The target is a FimD/PapC C-terminal domain-containing protein from Gammaproteobacteria, possibly shown here as just one domain.

Target sequence: MKFETDQRRPFQLRAQRADGAPLPFGAEVKDENDRSVGFVGQASVLYLRAEQPPTALTVQLRDGRCHIAKPTLALDASPGVCR

Starting nanobody: QVQLQESGGGLVAAGGSLRLSCAASGNIFRIIETGWYRQAPGKERELVASITSDGRTDYADSVKGRFTISRDNAKNTVYLAMASLKPEDTAVYYCAALGVGRGSGSGSGFDIYMYWGQGTQVTVSS

Predicted starting complex, target first:
């Protein structure tokens, strides 16, 4: 192969815990297939890269994990709720 | 491979000041955000400050008004200016960067990674 193609696309969204608290900076985010797709940044913005838009996200927390179903992958949408 | 190198730690008297530096090197395509964490003996690692690529800053309540995070894009370096230091600020300070980079294998494409430095000790004597 003379060149490499990167088929991963960037996605970003805001998210919060069910009580409205921000997700912790640096938490790992996995998709519906348990593949790592990104991390939580400042102000609870999730920075993701994946080949296909994730249909669900799981955020890895120190004391467990929480789940975002059917996330809207846009910064200007209402925050996803991680339950 | 990506390396973050902290410097500027040391021993300082209470009420004193230090400036930590975090220099990034290696195969990083883009840094999105940088944060400073600290870990005191027997405690969990905690976020102290973070800065986004567009310059927005955030701080833990325990350091607001005393610590300032800043960035020098030309040097690919992030700083933590610490003033009015207290004995409870004693910890190993780690920088961490959220960035886009390649994995260890060619052709892996670009992924989001959290990179960590080795740490620099800050000791505040009373």
């Amino acid at each position: 192969m003379k060149f490499e193609t990167d088929q991963r696309r960037p996605f970003q969204l805001r998210a919060q815990r069910a009580d409205g608290a921000p997700l912790p900076f640096g938490a790992e985010v996995k998709d519906e297939n348990d593949r790592s797709v990104g991390f939580v940044g400042q102000a609870s913005v999730l920075y993701l890269r994946a080949e296909q838009p994730p249909t669900a996200l799981t955020v890895q927390l120190r004391d467990g994990r929480c789940h975002i179903a059917k996330p809207t992958l846009a910064l200007d949408a209402s925050p996803g709720v991680c339950r | 491979q990506v390396q973050l190198q902290e410097s500027g730690g040391g021993l300082v008297a209470a009420g004193g000041s230090l400036r930590l530096s975090c220099a990034a090197s290696g195969n990083i395509f883009r840094i999105i955000e940088t944060g400073w964490y600290r870990q005191a003996p027997g405690k969990e690692r905690e976020l102290v400050a973070s800065i986004t690529s567009d310059g927005r800053t955030d701080y833990a309540d325990s350091v607001k008004g005393r610590f300032t995070i800043s960035r020098d894009n030309a040097k690919n370096t992030v700083y933590l200016a610490m003033a009015s230091l207290k004995p409870e600020d004693t910890a190993v300070y780690y920088c961490a960067a959220l960035g886009v980079g390649r994995g260890s294998g060619s052709g892996s494409g670009f992924d989001i990674y959290m990179y960590w430095g080795q740490g620099t000790q800050v000791t505040v004597s009373s």

The site comprises target strand residues Gly26, Val37 to Gln42 and Tyr47 to Arg49, with loop residues Glu4, Asp6, Arg8, Phe25 and Arg62. Numbering is sequential along each chain, not an antibody scheme, and all mutations are in the nanobody. Every structure and outcome here is computed, not measured in a laboratory.

## Leucines in CDR2

What do Ile51Leu and Arg56Leu do to the starting design? The predicted effect is negative. Position 51 still grazes target Gln42, and position 56 keeps its backbone hydrogen bond to it, so the contacts leave the decline unexplained.

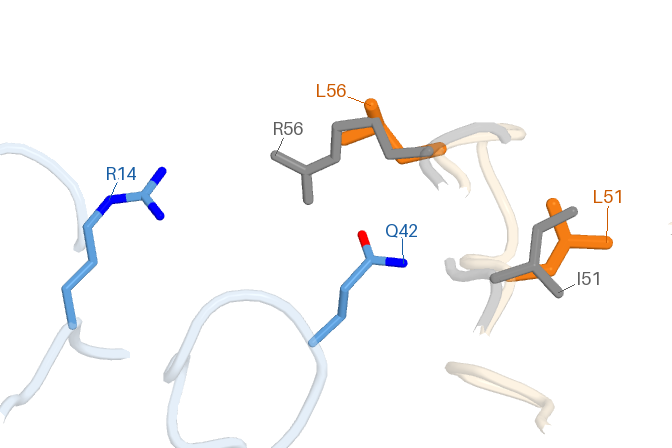
Arg56Leu and Ile51Leu with target Arg14 and Gln42; in close-ups, old side chains are gray, new ones orange and target residues blue. Here and below, any dashes link polar atoms that lie close in one sampled model; only those that persist from model to model count as bonds in the text.

## Two amides

How do Ser50Asn and Phe110Gln fare? The variant is far less likely to bind, by the model, and has no reliable placement. Ser50 had touched target Phe25 and hydrogen-bonded to Gln42, while Phe110's backbone bonded to target Asp6 and Arg49. Either mutation might disturb these anchors.

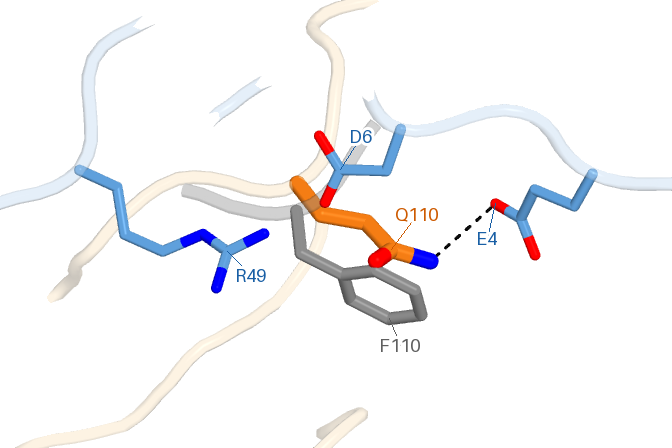
Phe110Gln with target Glu4, Asp6 and Arg49.

## Positions 58 and 109

What about Asp58Tyr with Gly109Asn? The modelled interface deteriorates sharply, leaving the nanobody's position uncertain. Asp58 had rested against target Gln42, and Gly109 had skimmed target Asp6 and Arg8. Both replacements add bulk, which either spot may struggle to accommodate.

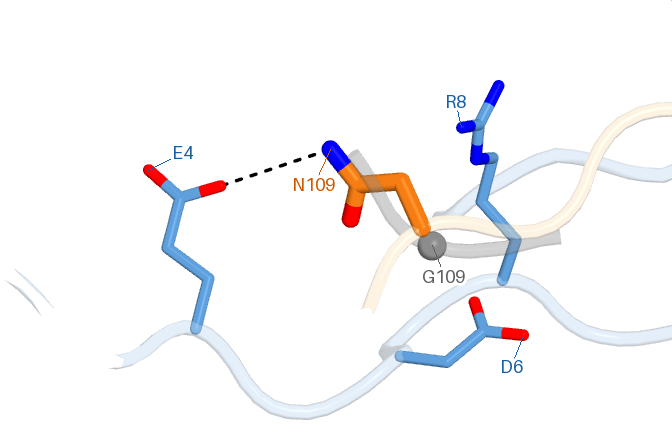
Gly109Asn with target Glu4, Asp6 and Arg8.

## The flexible stretch of CDR3

Do Gly107Thr and Ser108Arg matter? The predicted effect is neutral. Position 107 still just brushes target Glu4. Arg108 brings positive charge near target Arg8, which serine hardly reached, but a flexible loop may absorb that repulsion.

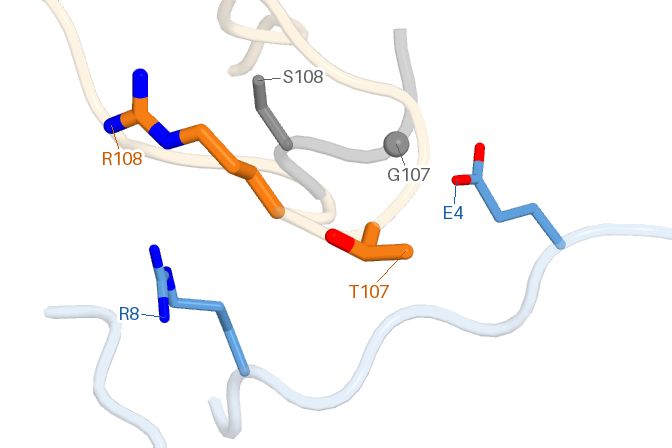
Ser108Arg and Gly107Thr with target Glu4 and Arg8.

## Positions 58 and 108

And if Ser108Arg comes with Asp58Thr? Binding becomes much less likely, by the model. Arg108 only grazes target Arg8, but position 58 loses its hold on target Gln42, and binder Glu33 stops nestling against target Tyr47. Since Ser108Arg was tolerated before, suspicion falls on Asp58Thr.

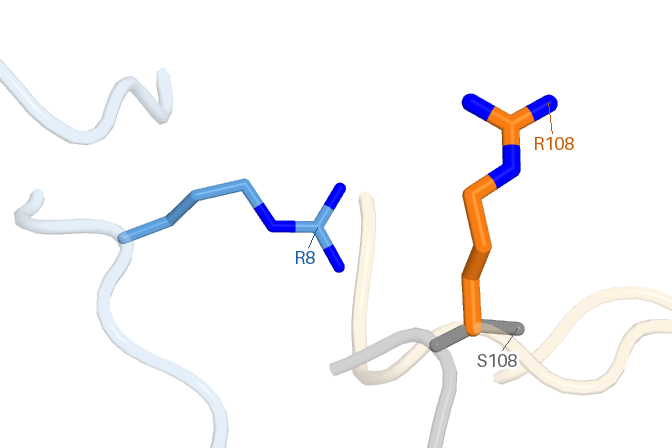
Ser108Arg with target Arg8.

## Serine and methionine

What follows from Thr34Ser and Leu98Met? The modelled interface improves, and this becomes the best design so far. Position 34 remains at the fringe of target Phe25. Met98, like leucine, lies against target Phe39 and Tyr47, and binder Ile112 now reaches Tyr47 too, although binder Arg30 nears the like-charged target Arg49. Flexible methionine may fit the rings better, but serine could also contribute.

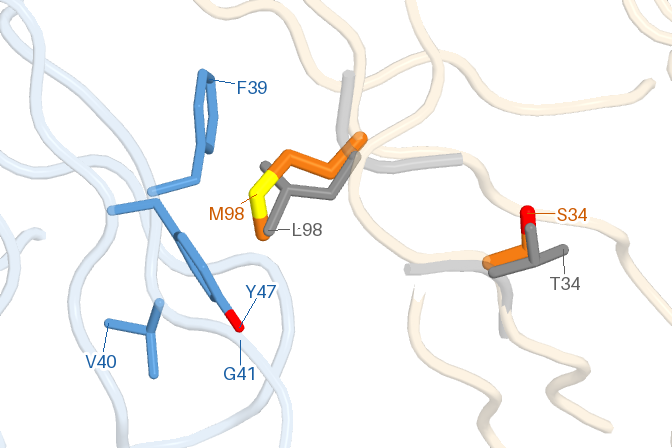
Leu98Met and Thr34Ser with target Phe39, Val40, Gly41 and Tyr47.

## One longer, one shorter

How does the new design take Asp111Glu and Ile112Val? The predicted effect is negative. Glu111 preserves the salt bridge to target Arg8, while the smaller Val112 loses target Tyr47. That loss or the longer acid could be responsible.

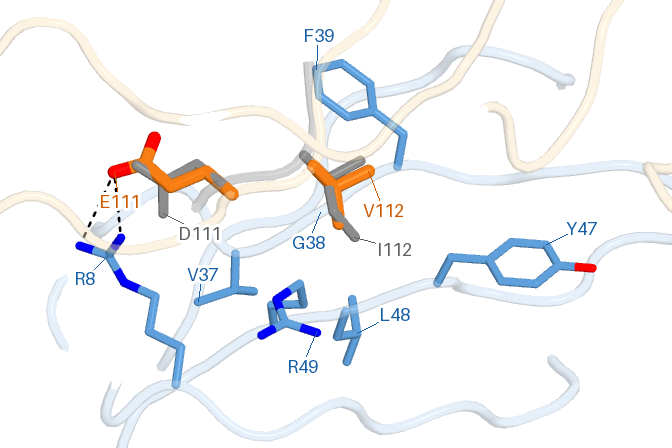
Ile112Val and Asp111Glu with target Arg8, Val37 to Phe39 and Tyr47 to Arg49.

## Leucines in CDR3

What happens with Met98Leu and Phe110Leu? This variant is less likely to bind, by the model. Leu98 keeps both target rings, and Leu110 trades close packing with target Asp6 for a backbone hydrogen bond. However, binder Val100 loses target Arg49 and binder Ile112 loses target Phe39, suggesting a looser CDR3.

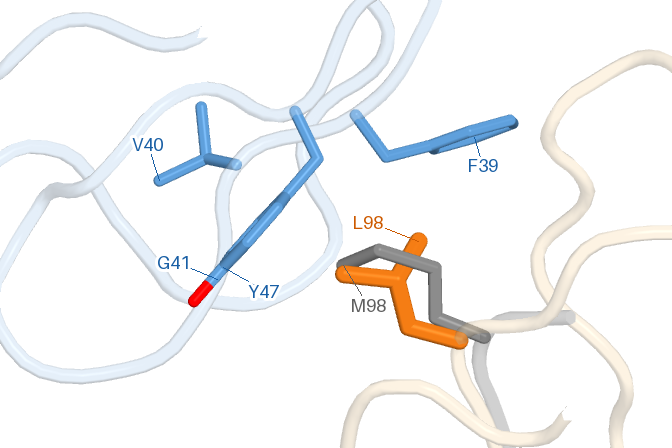
Met98Leu with target Phe39, Val40, Gly41 and Tyr47.

## Positions 98 and 112

Where does Met98Leu lead alongside Ile112Val? To a severe deterioration of the modelled interface. Both positions lose target Phe39, and binder Thr52 and Arg56 let go of target Gln42. Changing both hydrophobic residues together may leave the Phe39 ring poorly covered.

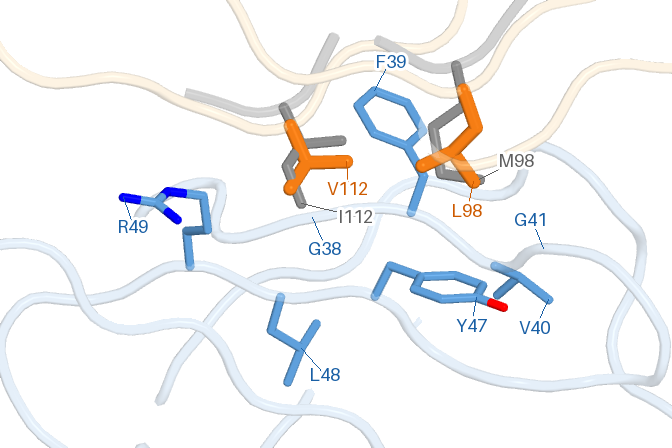
Ile112Val and Met98Leu with target Gly38 to Gly41 and Tyr47 to Arg49.

## Positions 98 and 113

Suppose Met98Leu comes with Tyr113Arg instead? The likelihood of binding hardly changes, by the model. Leu98 retains target Phe39 and Tyr47, and position 113 stays marginal to Phe39. Binder Val100 and Arg30 both withdraw from target Arg49, perhaps balancing lost packing against reduced repulsion. Met98 and Tyr113 stay.

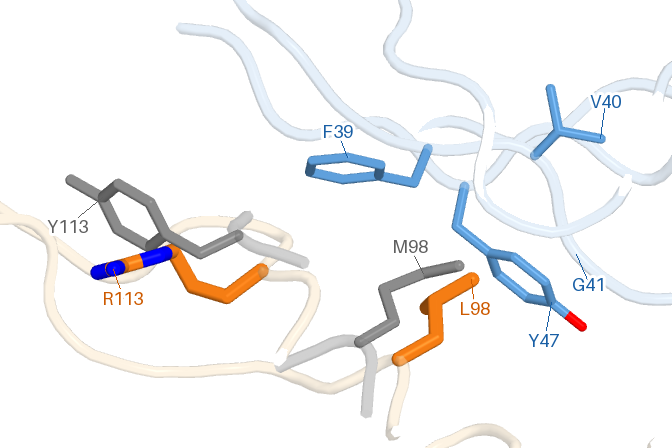
Met98Leu and Tyr113Arg with target Phe39, Val40, Gly41 and Tyr47.

## Asparagine and methionine

What comes of Gly35Asn with Ile112Met? The predicted effect is strongly negative, and no dependable arrangement emerges. Gly35 had no stable target contact, whereas Ile112 sat among target Gly38, Phe39 and Tyr47 to Arg49. Methionine may overfill that space, or asparagine may crowd the nanobody itself.

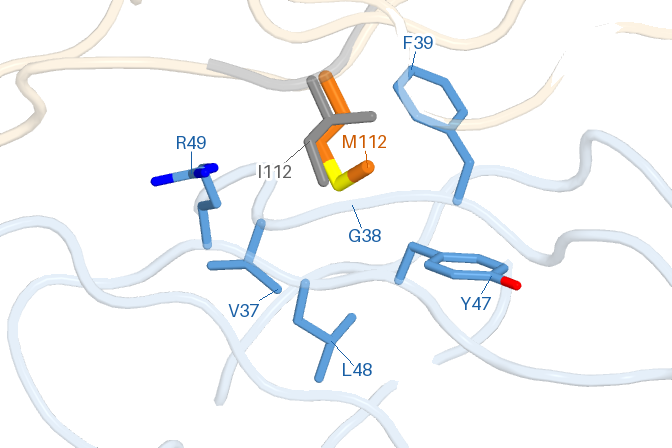
Ile112Met with target Val37 to Phe39 and Tyr47 to Arg49.

## Tyrosine and glutamate

How does Asp58Tyr behave beside Gly109Glu? The modelled interface deteriorates badly. Glu109 gains a salt bridge to target Arg8 but approaches the like-charged target Glu51. Tyr58 merely skims target Gln42 and Ala43, and binder Arg56 loses its hydrogen bond to Gln42. A new salt bridge does not guarantee a better design.

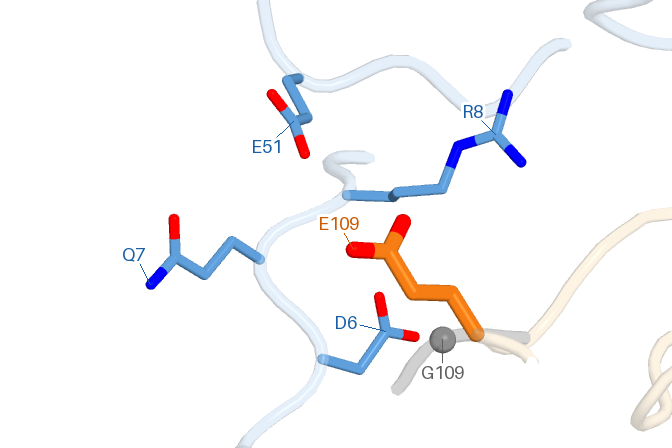
Gly109Glu with target Asp6, Gln7, Arg8 and Glu51.

## Positions 32 and 110

What do Ile32Leu and Phe110Leu bring? The predicted effect is positive, and both join the best design so far. Leu32 still leans on target Tyr47. Leu110 keeps the contacts with target Asp6 and Arg49 and adds a backbone hydrogen bond to Asp6, while binder Arg30 leaves Arg49. The extra bond and reduced repulsion may help, though neither mutation is isolated.

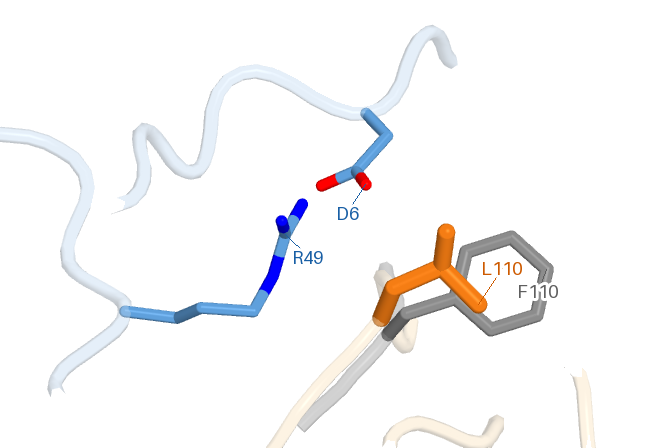
Phe110Leu with target Asp6 and Arg49.

## Positions 53 and 98

What is the result of Ser53Arg with Met98Leu? By the model, binding is far less likely. Position 53 makes no lasting contact either way, and Leu98 keeps both target rings. Elsewhere, binder Glu33, Glu44 and Val100 lose packing with target Phe25, Arg62 and Arg49 respectively, although binder Met114 gains Phe25. The whole nanobody may have shifted.

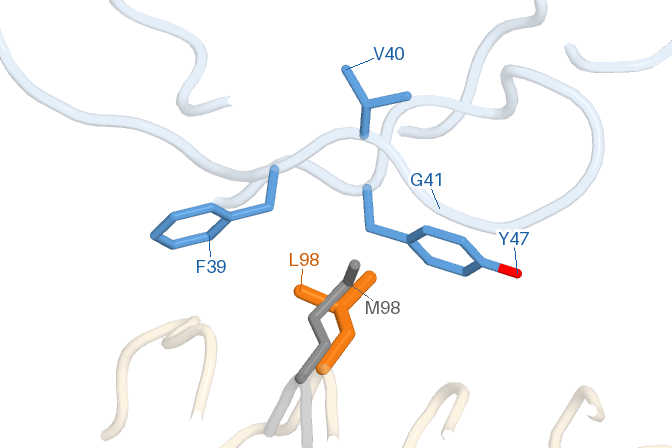
Met98Leu with target Phe39, Val40, Gly41 and Tyr47.

## Positions 56 and 112

Do Arg56Asn and Ile112Val make a difference? The modelled interface holds level, and neither is adopted here. Asn56 keeps the backbone hydrogen bond to target Gln42, which needs no particular side chain. Val112 loses target Tyr47 while binder Met98 gains target Gly41, possibly an even trade.

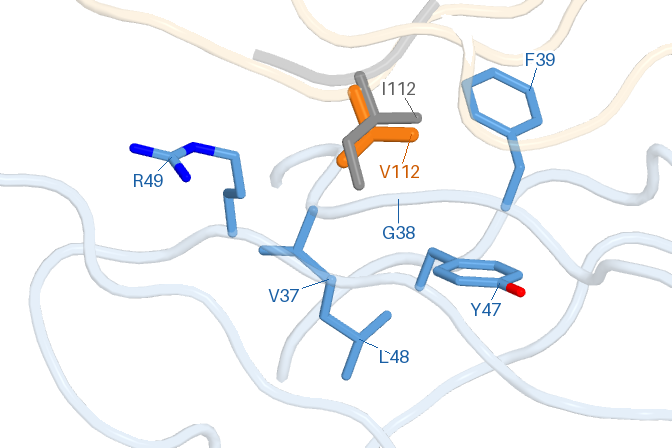
Ile112Val with target Val37 to Phe39 and Tyr47 to Arg49.

## Threonine and glutamate

What about Asp58Thr with Gly107Glu? The predicted effect is heavily negative. Thr58 still meets target Gln42, but binder Ser50 loses its backbone hydrogen bond there, and position 107 drifts from target Glu4. Every variant replacing Asp58 fares much worse, suggesting that aspartate supports the contacts around Gln42, though each carries a second mutation.

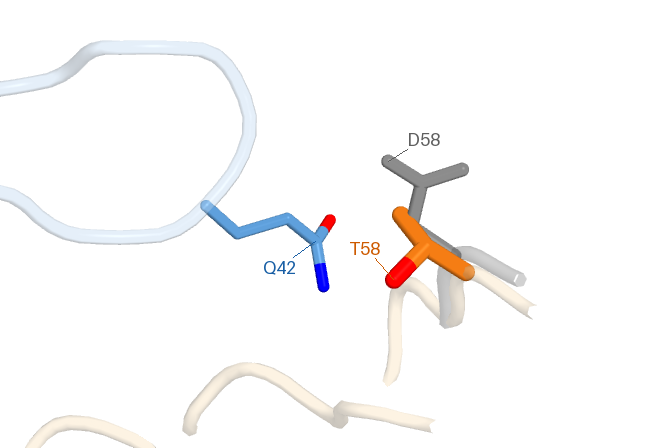
Asp58Thr with target Gln42.

## Neighbors in CDR3

How do Ile112Val and Tyr113Arg work together? The variant is more likely to bind, by the model, and both are kept. Val112 now holds all of isoleucine's contacts, including target Tyr47, while Arg113 remains peripheral to target Phe39. Binder Met98 extends onto target Phe25, Val40 and Gly41. Neither mutation brought a gain in earlier pairings, so the benefit seems to depend on context.

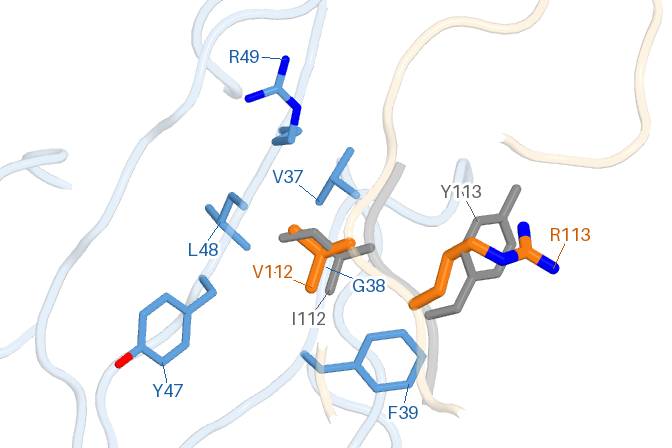
Ile112Val and Tyr113Arg with target Val37 to Phe39 and Tyr47 to Arg49.

## What the target wants

This last variant is the best overall, carrying Ile32Leu, Thr34Ser, Leu98Met, Phe110Leu, Ile112Val and Tyr113Arg. Its interface is confidently modelled, and it is predicted to be far more likely to bind than the start.

Final nanobody: QVQLQESGGGLVAAGGSLRLSCAASGNIFRILESGWYRQAPGKERELVASITSDGRTDYADSVKGRFTISRDNAKNTVYLAMASLKPEDTAVYYCAAMGVGRGSGSGSGLDVRMYWGQGTQVTVSS

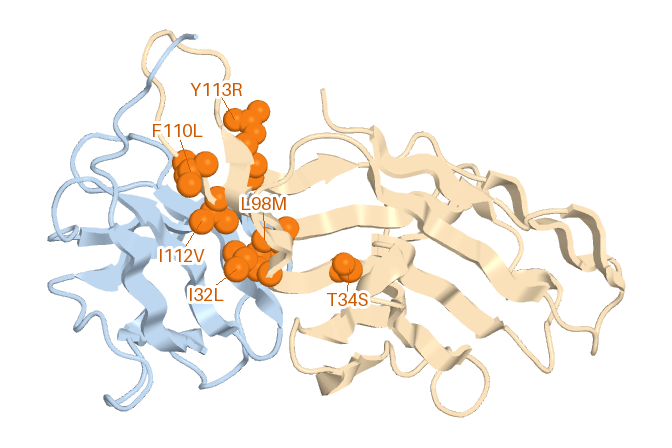
The final complex, with the target pale blue, the binder pale orange and side chains that differ from the start as orange spheres.

The predictions favor hydrophobic cover for target Phe25, Phe39 and Tyr47: flexible methionine at binder position 98, compact, branched valine or isoleucine at 112, and support from binder Leu32, Tyr37, Leu47 and Met114. Around target Gln42 they favor retaining the binder's polar Glu33, Ser50, Thr52 and Asp58, along with the backbone hydrogen bond from position 56.

At the edges, they favor leucine at binder position 110, its backbone bonded to target Asp6 and Arg49, and complementary charges: binder Asp111 with target Arg8, binder Glu44 with target Arg62, and binder Arg102 with target Glu4.

They disfavor variants that replace binder Asp58, enlarge Gly109 or introduce Asn35, Asn50, Gln110 or Met112, and usually those restoring Leu98. Because the mutations come in pairs, these cautions apply most firmly to the combinations tried.